The target is an FCP1 homology domain-containing protein from Candidatus Levybacteria: MKLSSKKPIVLFDIDYTLFDTALFKQSGLSMHKIYAEVTQTLDGLNNFATLGIFSKGETQFQKTKLEKTGMAKFFKEENVHIFDNKDANLIKIIDKYKGLKIFIIDDKLEILYSAKMYMDQLFTIWVKRGWYAENQKAIPDFIPDAEVENLSDVVRIVKSNV

The starting binder is an antibody Fv: VH: EVKLEESGGGLVQPGGSMKLSCVASGIDFKYSISSWVRQSPEKGLEWVAEIESDYYGSATHYAASVKGRFTISRDDSKSSVYLQMNNLRPEDTGIYYCTTVSMDGPNMEYWGQGTSLTVSS VL: DIVLTQSPASLAVSLGQRATISCRASESVSDYDGVLLNWFQQRPGQPPKLLIYAVSNLVSGVPARFSGSGSGTDFSLNIHPMEEDDTAMYFCQQTRSHPRTFGGGTKLEIK

Here is the predicted structure of the unmutated complex.
């Protein structure tokens, strides 16, 4: 594996990962906020990693979350991937970054599992925050490469596993 | 034009059952959150139940006074929300409003006209 | 449950004057990133209508004579100048915690 001369790619989910979806719902879809640690995390990664989005939803609905929160400035358009069917597009997005060290950060175990099964050297980070983290079924014999309660440790984890 | 229309209310005896329906038009349910809110002279406005679209994981929430007796559900193909009410009590009497929040249209939150439920012997 | 106490229960205000309705929460409805306190108007024979969300943000189409303020546990709805169309019941609502709760209501009418 030769990744020393190229920046890794860190692919973030939006909901429950960067975007406070619980607050969004509680406010009747009126409040667009990111979690407290998100700006510091993105700033810390931006110096040595390429930042991307891999998210489920309608394109404009999800882009509005990036725009209203000020997150859009961290992500080049070419690295923003939003699909109604995230699972059906997983392989296409992983293949786009083939040859780079890939980190994928998501609250849903099923996406992390599918990514790892397709590309074993991909690094999975499970964010144990929000409704899916609390209510989804465990996947037998799957352990994400890292588990975090929030993004505070992500800069350290990415640096340690480049 | 956004429109929410409730139906299914009426007179029922204590211990009985009733199902309320709410049909929405002019609104996209894909990202919506829907609720039932009831109103009576004695208790005013009281939130009853809430259901989120599949996008958020289809979570449901209930007021303690109705938990175990009421079931909220949705059918996005019919743009509809339902409230199954069992073991009804006189204190469940009131006007039941269907509400929906969505980012579609000029208002963030829409309310129906309400349907009346009376629980009395 | 978070209890919302509105005062007064009834208020009569002359045309053109200021109407002030108070809502006090039994515990904070503030989040670090926002305050989850709303105001509703209900005219006779009509369903409630959202006027103000997150303390002070007017819903599109709501006249500028409506305003909201407050923090922590103490909130106010102000109407200035009072107009005939403003005769209604007014309710505060918190959405910080489940169950979502409403205040008991304030009847506002022309003096």

The site centres on target residues 23–33, running from a helix (L23 to S27) into a loop (G28 to K33). Around them lie Y16, D20, K56 to E58, F61, Q62, W131 and Y132. Binder residues carry H: or L: for the heavy or light chain, numbered sequentially along each, and target residues have no prefix. All structures and outcomes here are computed, and none has been tested experimentally.

Each mutant is compared with the parent sequence, the best design so far.

## Mutant 1: H:Y31P

H:Y31, in CDR-H1, packs against E58 and F61 and hydrogen-bonds to the E58 backbone. What does proline do here?

Prediction: Binding is about unchanged. Proline keeps only the F61 contact, while H:K30 loses its salt bridge to D84 and H:Y55 its hydrogen bonds to D15 and Q62. Why these losses cost so little is unclear. The parent sequence stays.

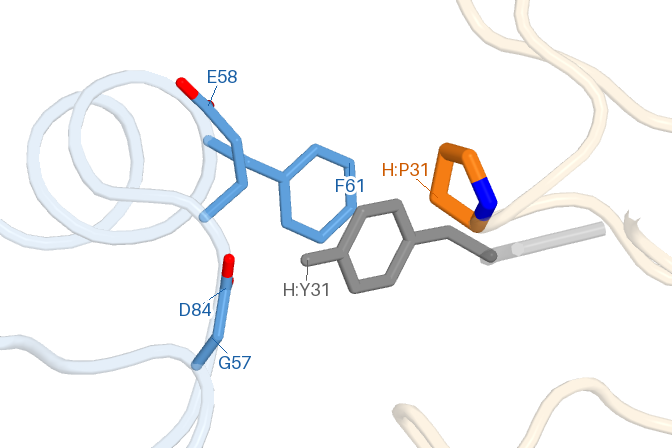
H:Y31P near G57, E58, F61 and D84, with the old side chain gray, the new one orange and target residues blue. The close-ups each come from a single predicted structure, whose polar contacts are dashed; the discussion ignores those that don't recur across predictions.

## Mutant 2: H:Y55K and L:D33G

In CDR-H2, H:Y55 lies against F61 and hydrogen-bonds to D15, Q62 and K65. In CDR-L1, L:D33 touches K33 but sits near the like-charged D20. How do lysine and glycine fare?

Prediction: The pair is expected to hurt binding and is dropped. H:K55 forms a salt bridge with D84, which H:K30 gives up, and L:G33 only grazes the target. Losing the tyrosine's contacts may be the cost, though either substitution could be responsible.

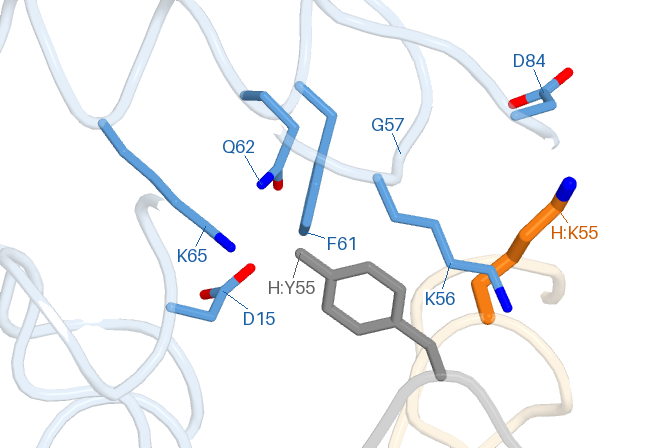
H:Y55K near D15, F61, Q62, K65 and D84.

## Mutant 3: L:L36G and L:R100I

L:L36, in CDR-L1, nestles against L23, Q26, S27 and M31, while L:R100, in CDR-L3, just brushes K25 and Q26. What happens with glycine and isoleucine?

Prediction: This mutant scores far below the parent sequence and has no reliable docked structure. The missing leucine is the likelier cause, given its contacts, but it is not tested alone.

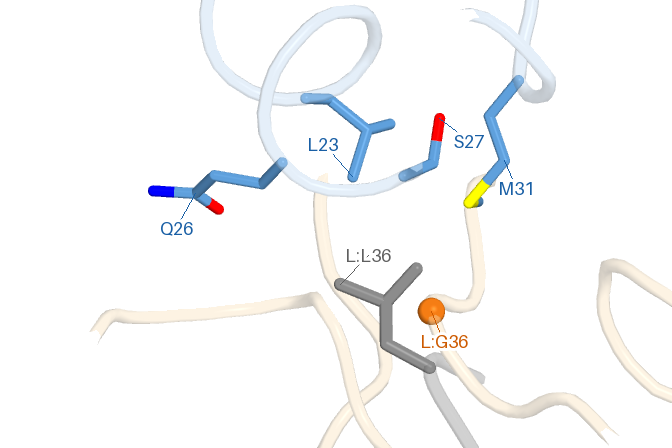
L:L36G beside L23, Q26, S27 and M31.

## Mutant 4: H:I33W

H:I33, in CDR-H1, rests on K25. How does a larger hydrophobic side chain compare?

Prediction: Tryptophan is predicted to impair binding severely, leaving the antibody's placement uncertain. Its rigid double ring probably cannot fit beside K25.

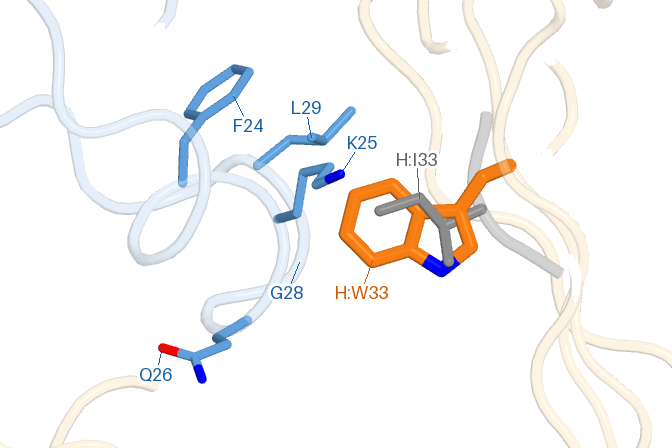
H:I33W among F24, K25, Q26, G28 and L29.

## Mutant 5: H:Y56H and L:L36A

H:Y56, in CDR-H2, also touches K25, and L:L36 covers L23, Q26, S27 and M31. What follows when both shrink?

Prediction: The mutant is predicted to bind far worse, again without a trustworthy structure. Both mutants that shorten L:L36 fare badly, which suggests its bulk matters, although histidine may contribute here.

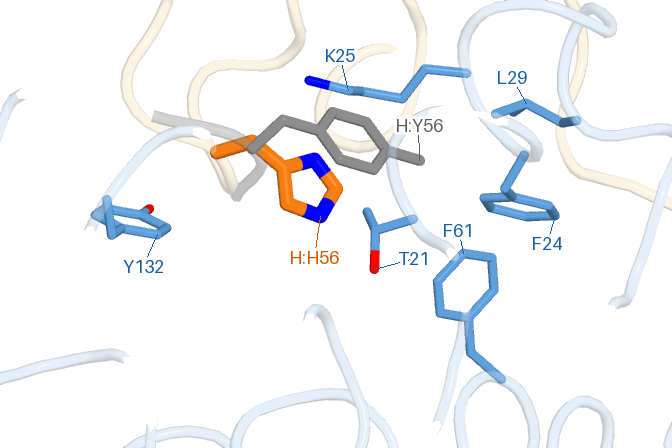
H:Y56H, laid onto the earlier design's pose, near T21, F24, K25, L29, F61 and Y132.

## Mutant 6: L:G34V

L:G34, in CDR-L1, makes only glancing contact with M31. What does adding a side chain do?

Prediction: Valine is predicted to improve binding, and this mutant becomes the parent sequence. L:V34 packs against L23, M31 and K33, taking over the M31 contact from L:L36. L:D33 now forms a salt bridge with K33, and framework residue L:Y53 reaches M31. Covering this largely hydrophobic patch probably outweighs L:D31 moving close to the like-charged D20.

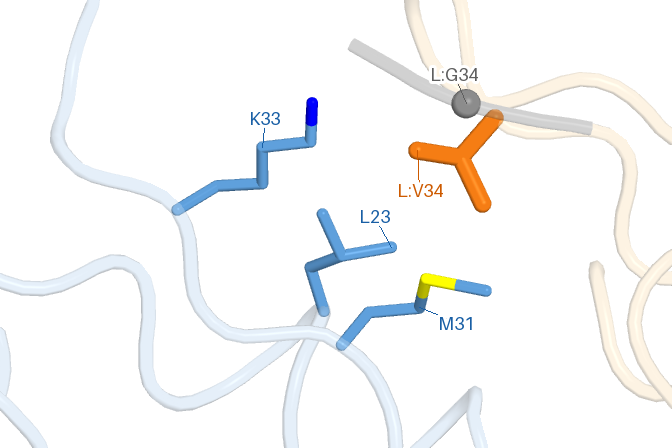
L:G34V beside L23, M31 and K33.

## Mutant 7: H:Y31I

H:Y31 still contacts E58 and F61. Can isoleucine take its place?

Prediction: The substitution is expected to hurt binding and is set aside. Isoleucine touches only F61, and H:Y55 loses its hydrogen bonds to D15 and K65. Proline has similar losses without a penalty in the earlier parent sequence, so contacts alone do not explain this.

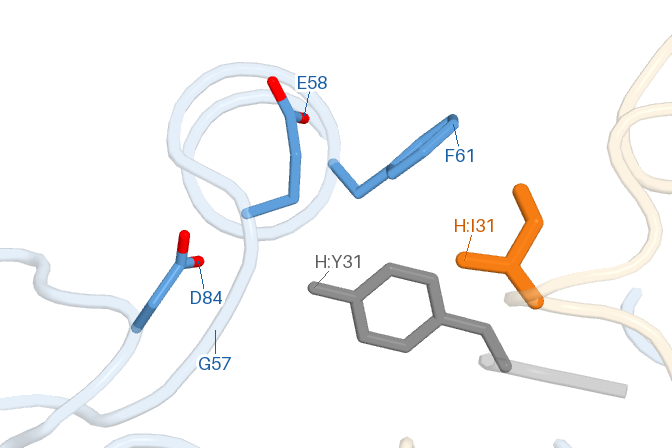
H:Y31I near G57, E58, F61 and D84.

## Mutant 8: H:Y55K and H:G57E

H:Y55 retains its three polar partners and packs on D15 and F61. H:G57, also in CDR-H2, skims W131 and Y132. What do two charged replacements bring?

Prediction: Together they are predicted to diminish binding, so neither is kept. H:E57 packs against Y132 and hydrogen-bonds to it through its own backbone, but H:K55 merely grazes K56. Lysine at H:55 is shared with mutant 2, making it the main suspect.

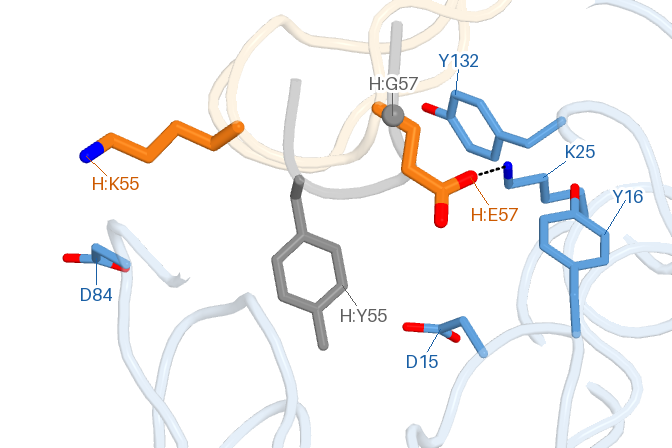
H:Y55K and H:G57E, with the old binder laid onto the new pose, near D15, Y16, K25, D84 and Y132.

## Mutant 9: H:Y31E

What if glutamate replaces H:Y31 against E58 and F61?

Prediction: The mutant scores below the parent sequence. H:E31 keeps only F61, and H:Y55 loses all three hydrogen bonds, although H:D54 gains a salt bridge with K56. A negative charge may be unwelcome near E58, but that cannot explain the isoleucine result.

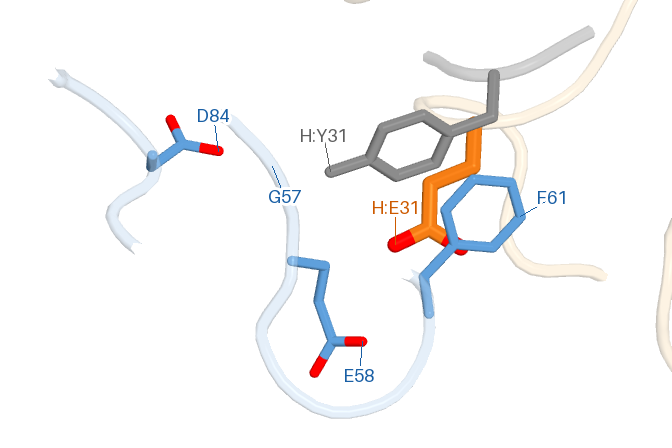
H:Y31E near G57, E58, F61 and D84.

## Mutant 10: H:V101M and L:R96Y

H:V101, in CDR-H3, sits against G28 and L29. L:R96, in CDR-L3, hydrogen-bonds to Q26 through its backbone. How do methionine and tyrosine compare?

Prediction: The pair is predicted to bind worse and is discarded. L:Y96 preserves the backbone bond, whereas H:M101 only brushes K25, G28 and L29. Compact valine may fit this loop better, though the two effects cannot be separated.

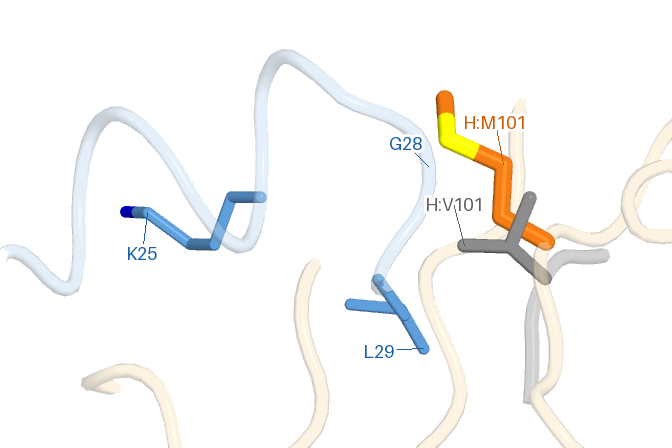
H:V101M beside K25, G28 and L29.

## Mutant 11: H:G57F

H:G57 has little contact with W131 and Y132. What does an aromatic ring change?

Prediction: The mutant scores about level with the parent sequence, which stays. H:F57 packs against K108 and Y132, while H:Y56 loses T21 and F24. The gains and losses may cancel.

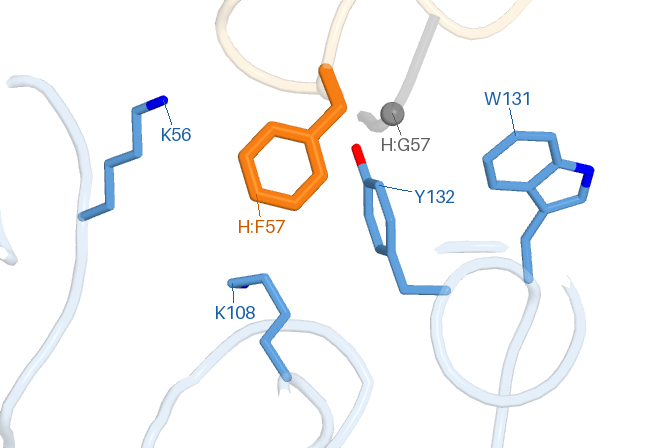
H:G57F near K56, K108, W131 and Y132.

## Mutant 12: H:Y56F

H:Y56 now lies against T21, F24 and K25. Does its hydroxyl matter?

Prediction: Removing it is predicted to boost binding, and H:Y56F is carried forward. Phenylalanine packs against F24, K25 and L29, and its backbone hydrogen-bonds to K25. A nonpolar ring probably settles more easily beside F24 and L29, since it has no hydroxyl to strip of water.

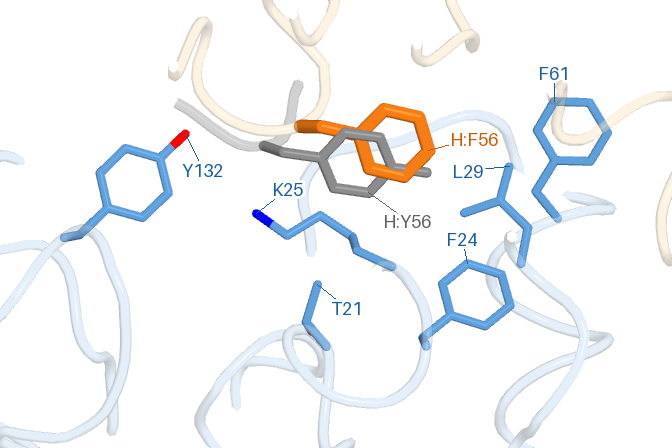
H:Y56F among T21, F24, K25, L29, F61 and Y132.

## Mutant 13: H:E52D

H:E52, in CDR-H2, both packs against K25 and forms a salt bridge with it. Is a shorter acid equivalent?

Prediction: Aspartate is expected to hurt binding, so glutamate stays. The salt bridge survives but the packing disappears, suggesting that length matters as well as charge.

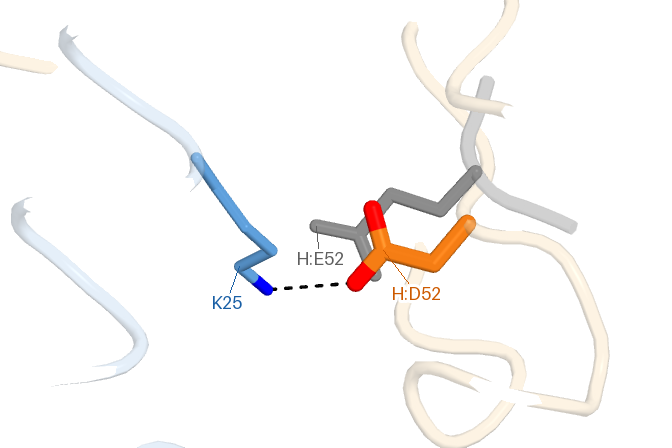
H:E52D beside K25.

## Mutant 14: H:G57D and L:Y32S

H:G57 still skims W131 and Y132, and L:Y32, in CDR-L1, has no consistent target contact. What do aspartate and serine do?

Prediction: The pair scores above the parent sequence and replaces it. H:D57 forms a salt bridge with K25, hydrogen-bonds to Y16 and packs against Y16 and W131, although H:F56 loses its backbone bond. L:S32 hardly touches D20. Aspartate is the more plausible contributor, but neither substitution is tested alone.

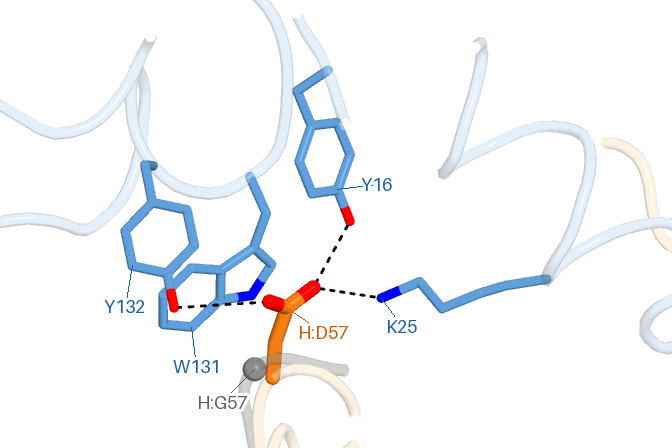
H:G57D among Y16, K25, W131 and Y132.

## Mutant 15: L:R96T

L:R96 holds Q26 through its backbone. What changes with threonine?

Prediction: Binding is expected to stay about the same, and arginine remains. The bond to Q26 persists, as it does with tyrosine, presumably because it needs no particular side chain. L:D33 loses its salt bridge with K33 at no evident cost.

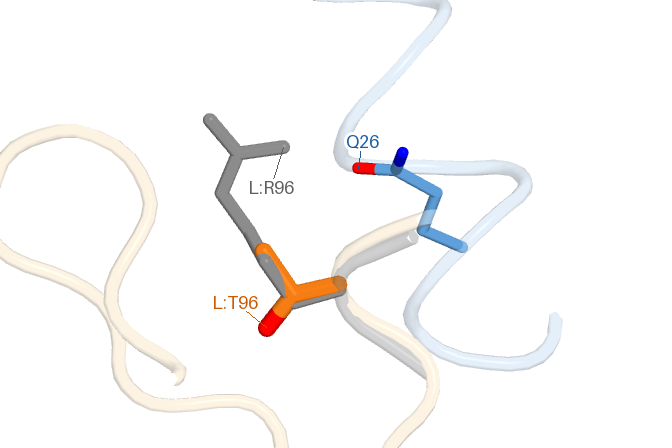
L:R96T beside Q26.

## The resulting design

Mutant 14 is the overall best, combining H:Y56F, H:G57D, L:Y32S and L:G34V. It has a confidently modelled interface and is predicted to bind far better than the start.

Its sequence is: VH: EVKLEESGGGLVQPGGSMKLSCVASGIDFKYSISSWVRQSPEKGLEWVAEIESDYFDSATHYAASVKGRFTISRDDSKSSVYLQMNNLRPEDTGIYYCTTVSMDGPNMEYWGQGTSLTVSS VL: DIVLTQSPASLAVSLGQRATISCRASESVSDSDVVLLNWFQQRPGQPPKLLIYAVSNLVSGVPARFSGSGSGTDFSLNIHPMEEDDTAMYFCQQTRSHPRTFGGGTKLEIK

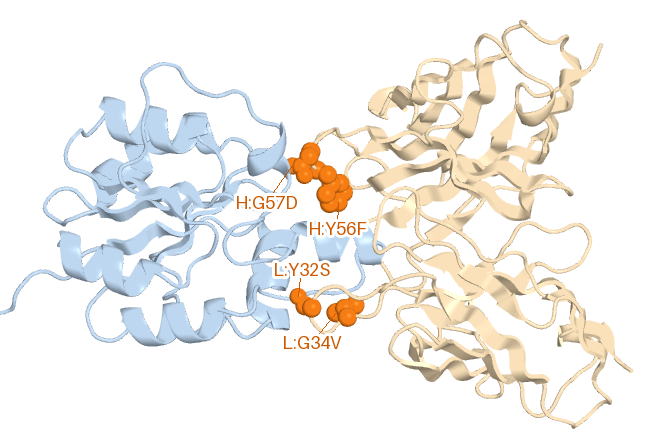
The final complex, with the target pale blue, the binder pale orange and the side chains that differ from the start as orange spheres.

The predictions favor surrounding K25 with isoleucine at H:33, glutamate at H:52 and probably aspartate at H:57. They also favor hydrophobic cover: L:V34 and L:L36 over L23 and M31, and H:F56, H:V101 and H:M103 around L29. Tyrosines at H:31 and H:55 suit the E58 and F61 surface, though proline is tolerated at H:31. Q26 is held through backbone at L:96, where threonine serves as well as arginine.

The predictions argue against tryptophan at H:33, a shorter acid at H:52, and isoleucine or glutamate at H:31. On the weaker evidence of paired substitutions, they also discourage shrinking L:L36 or placing lysine at H:55 or methionine at H:101.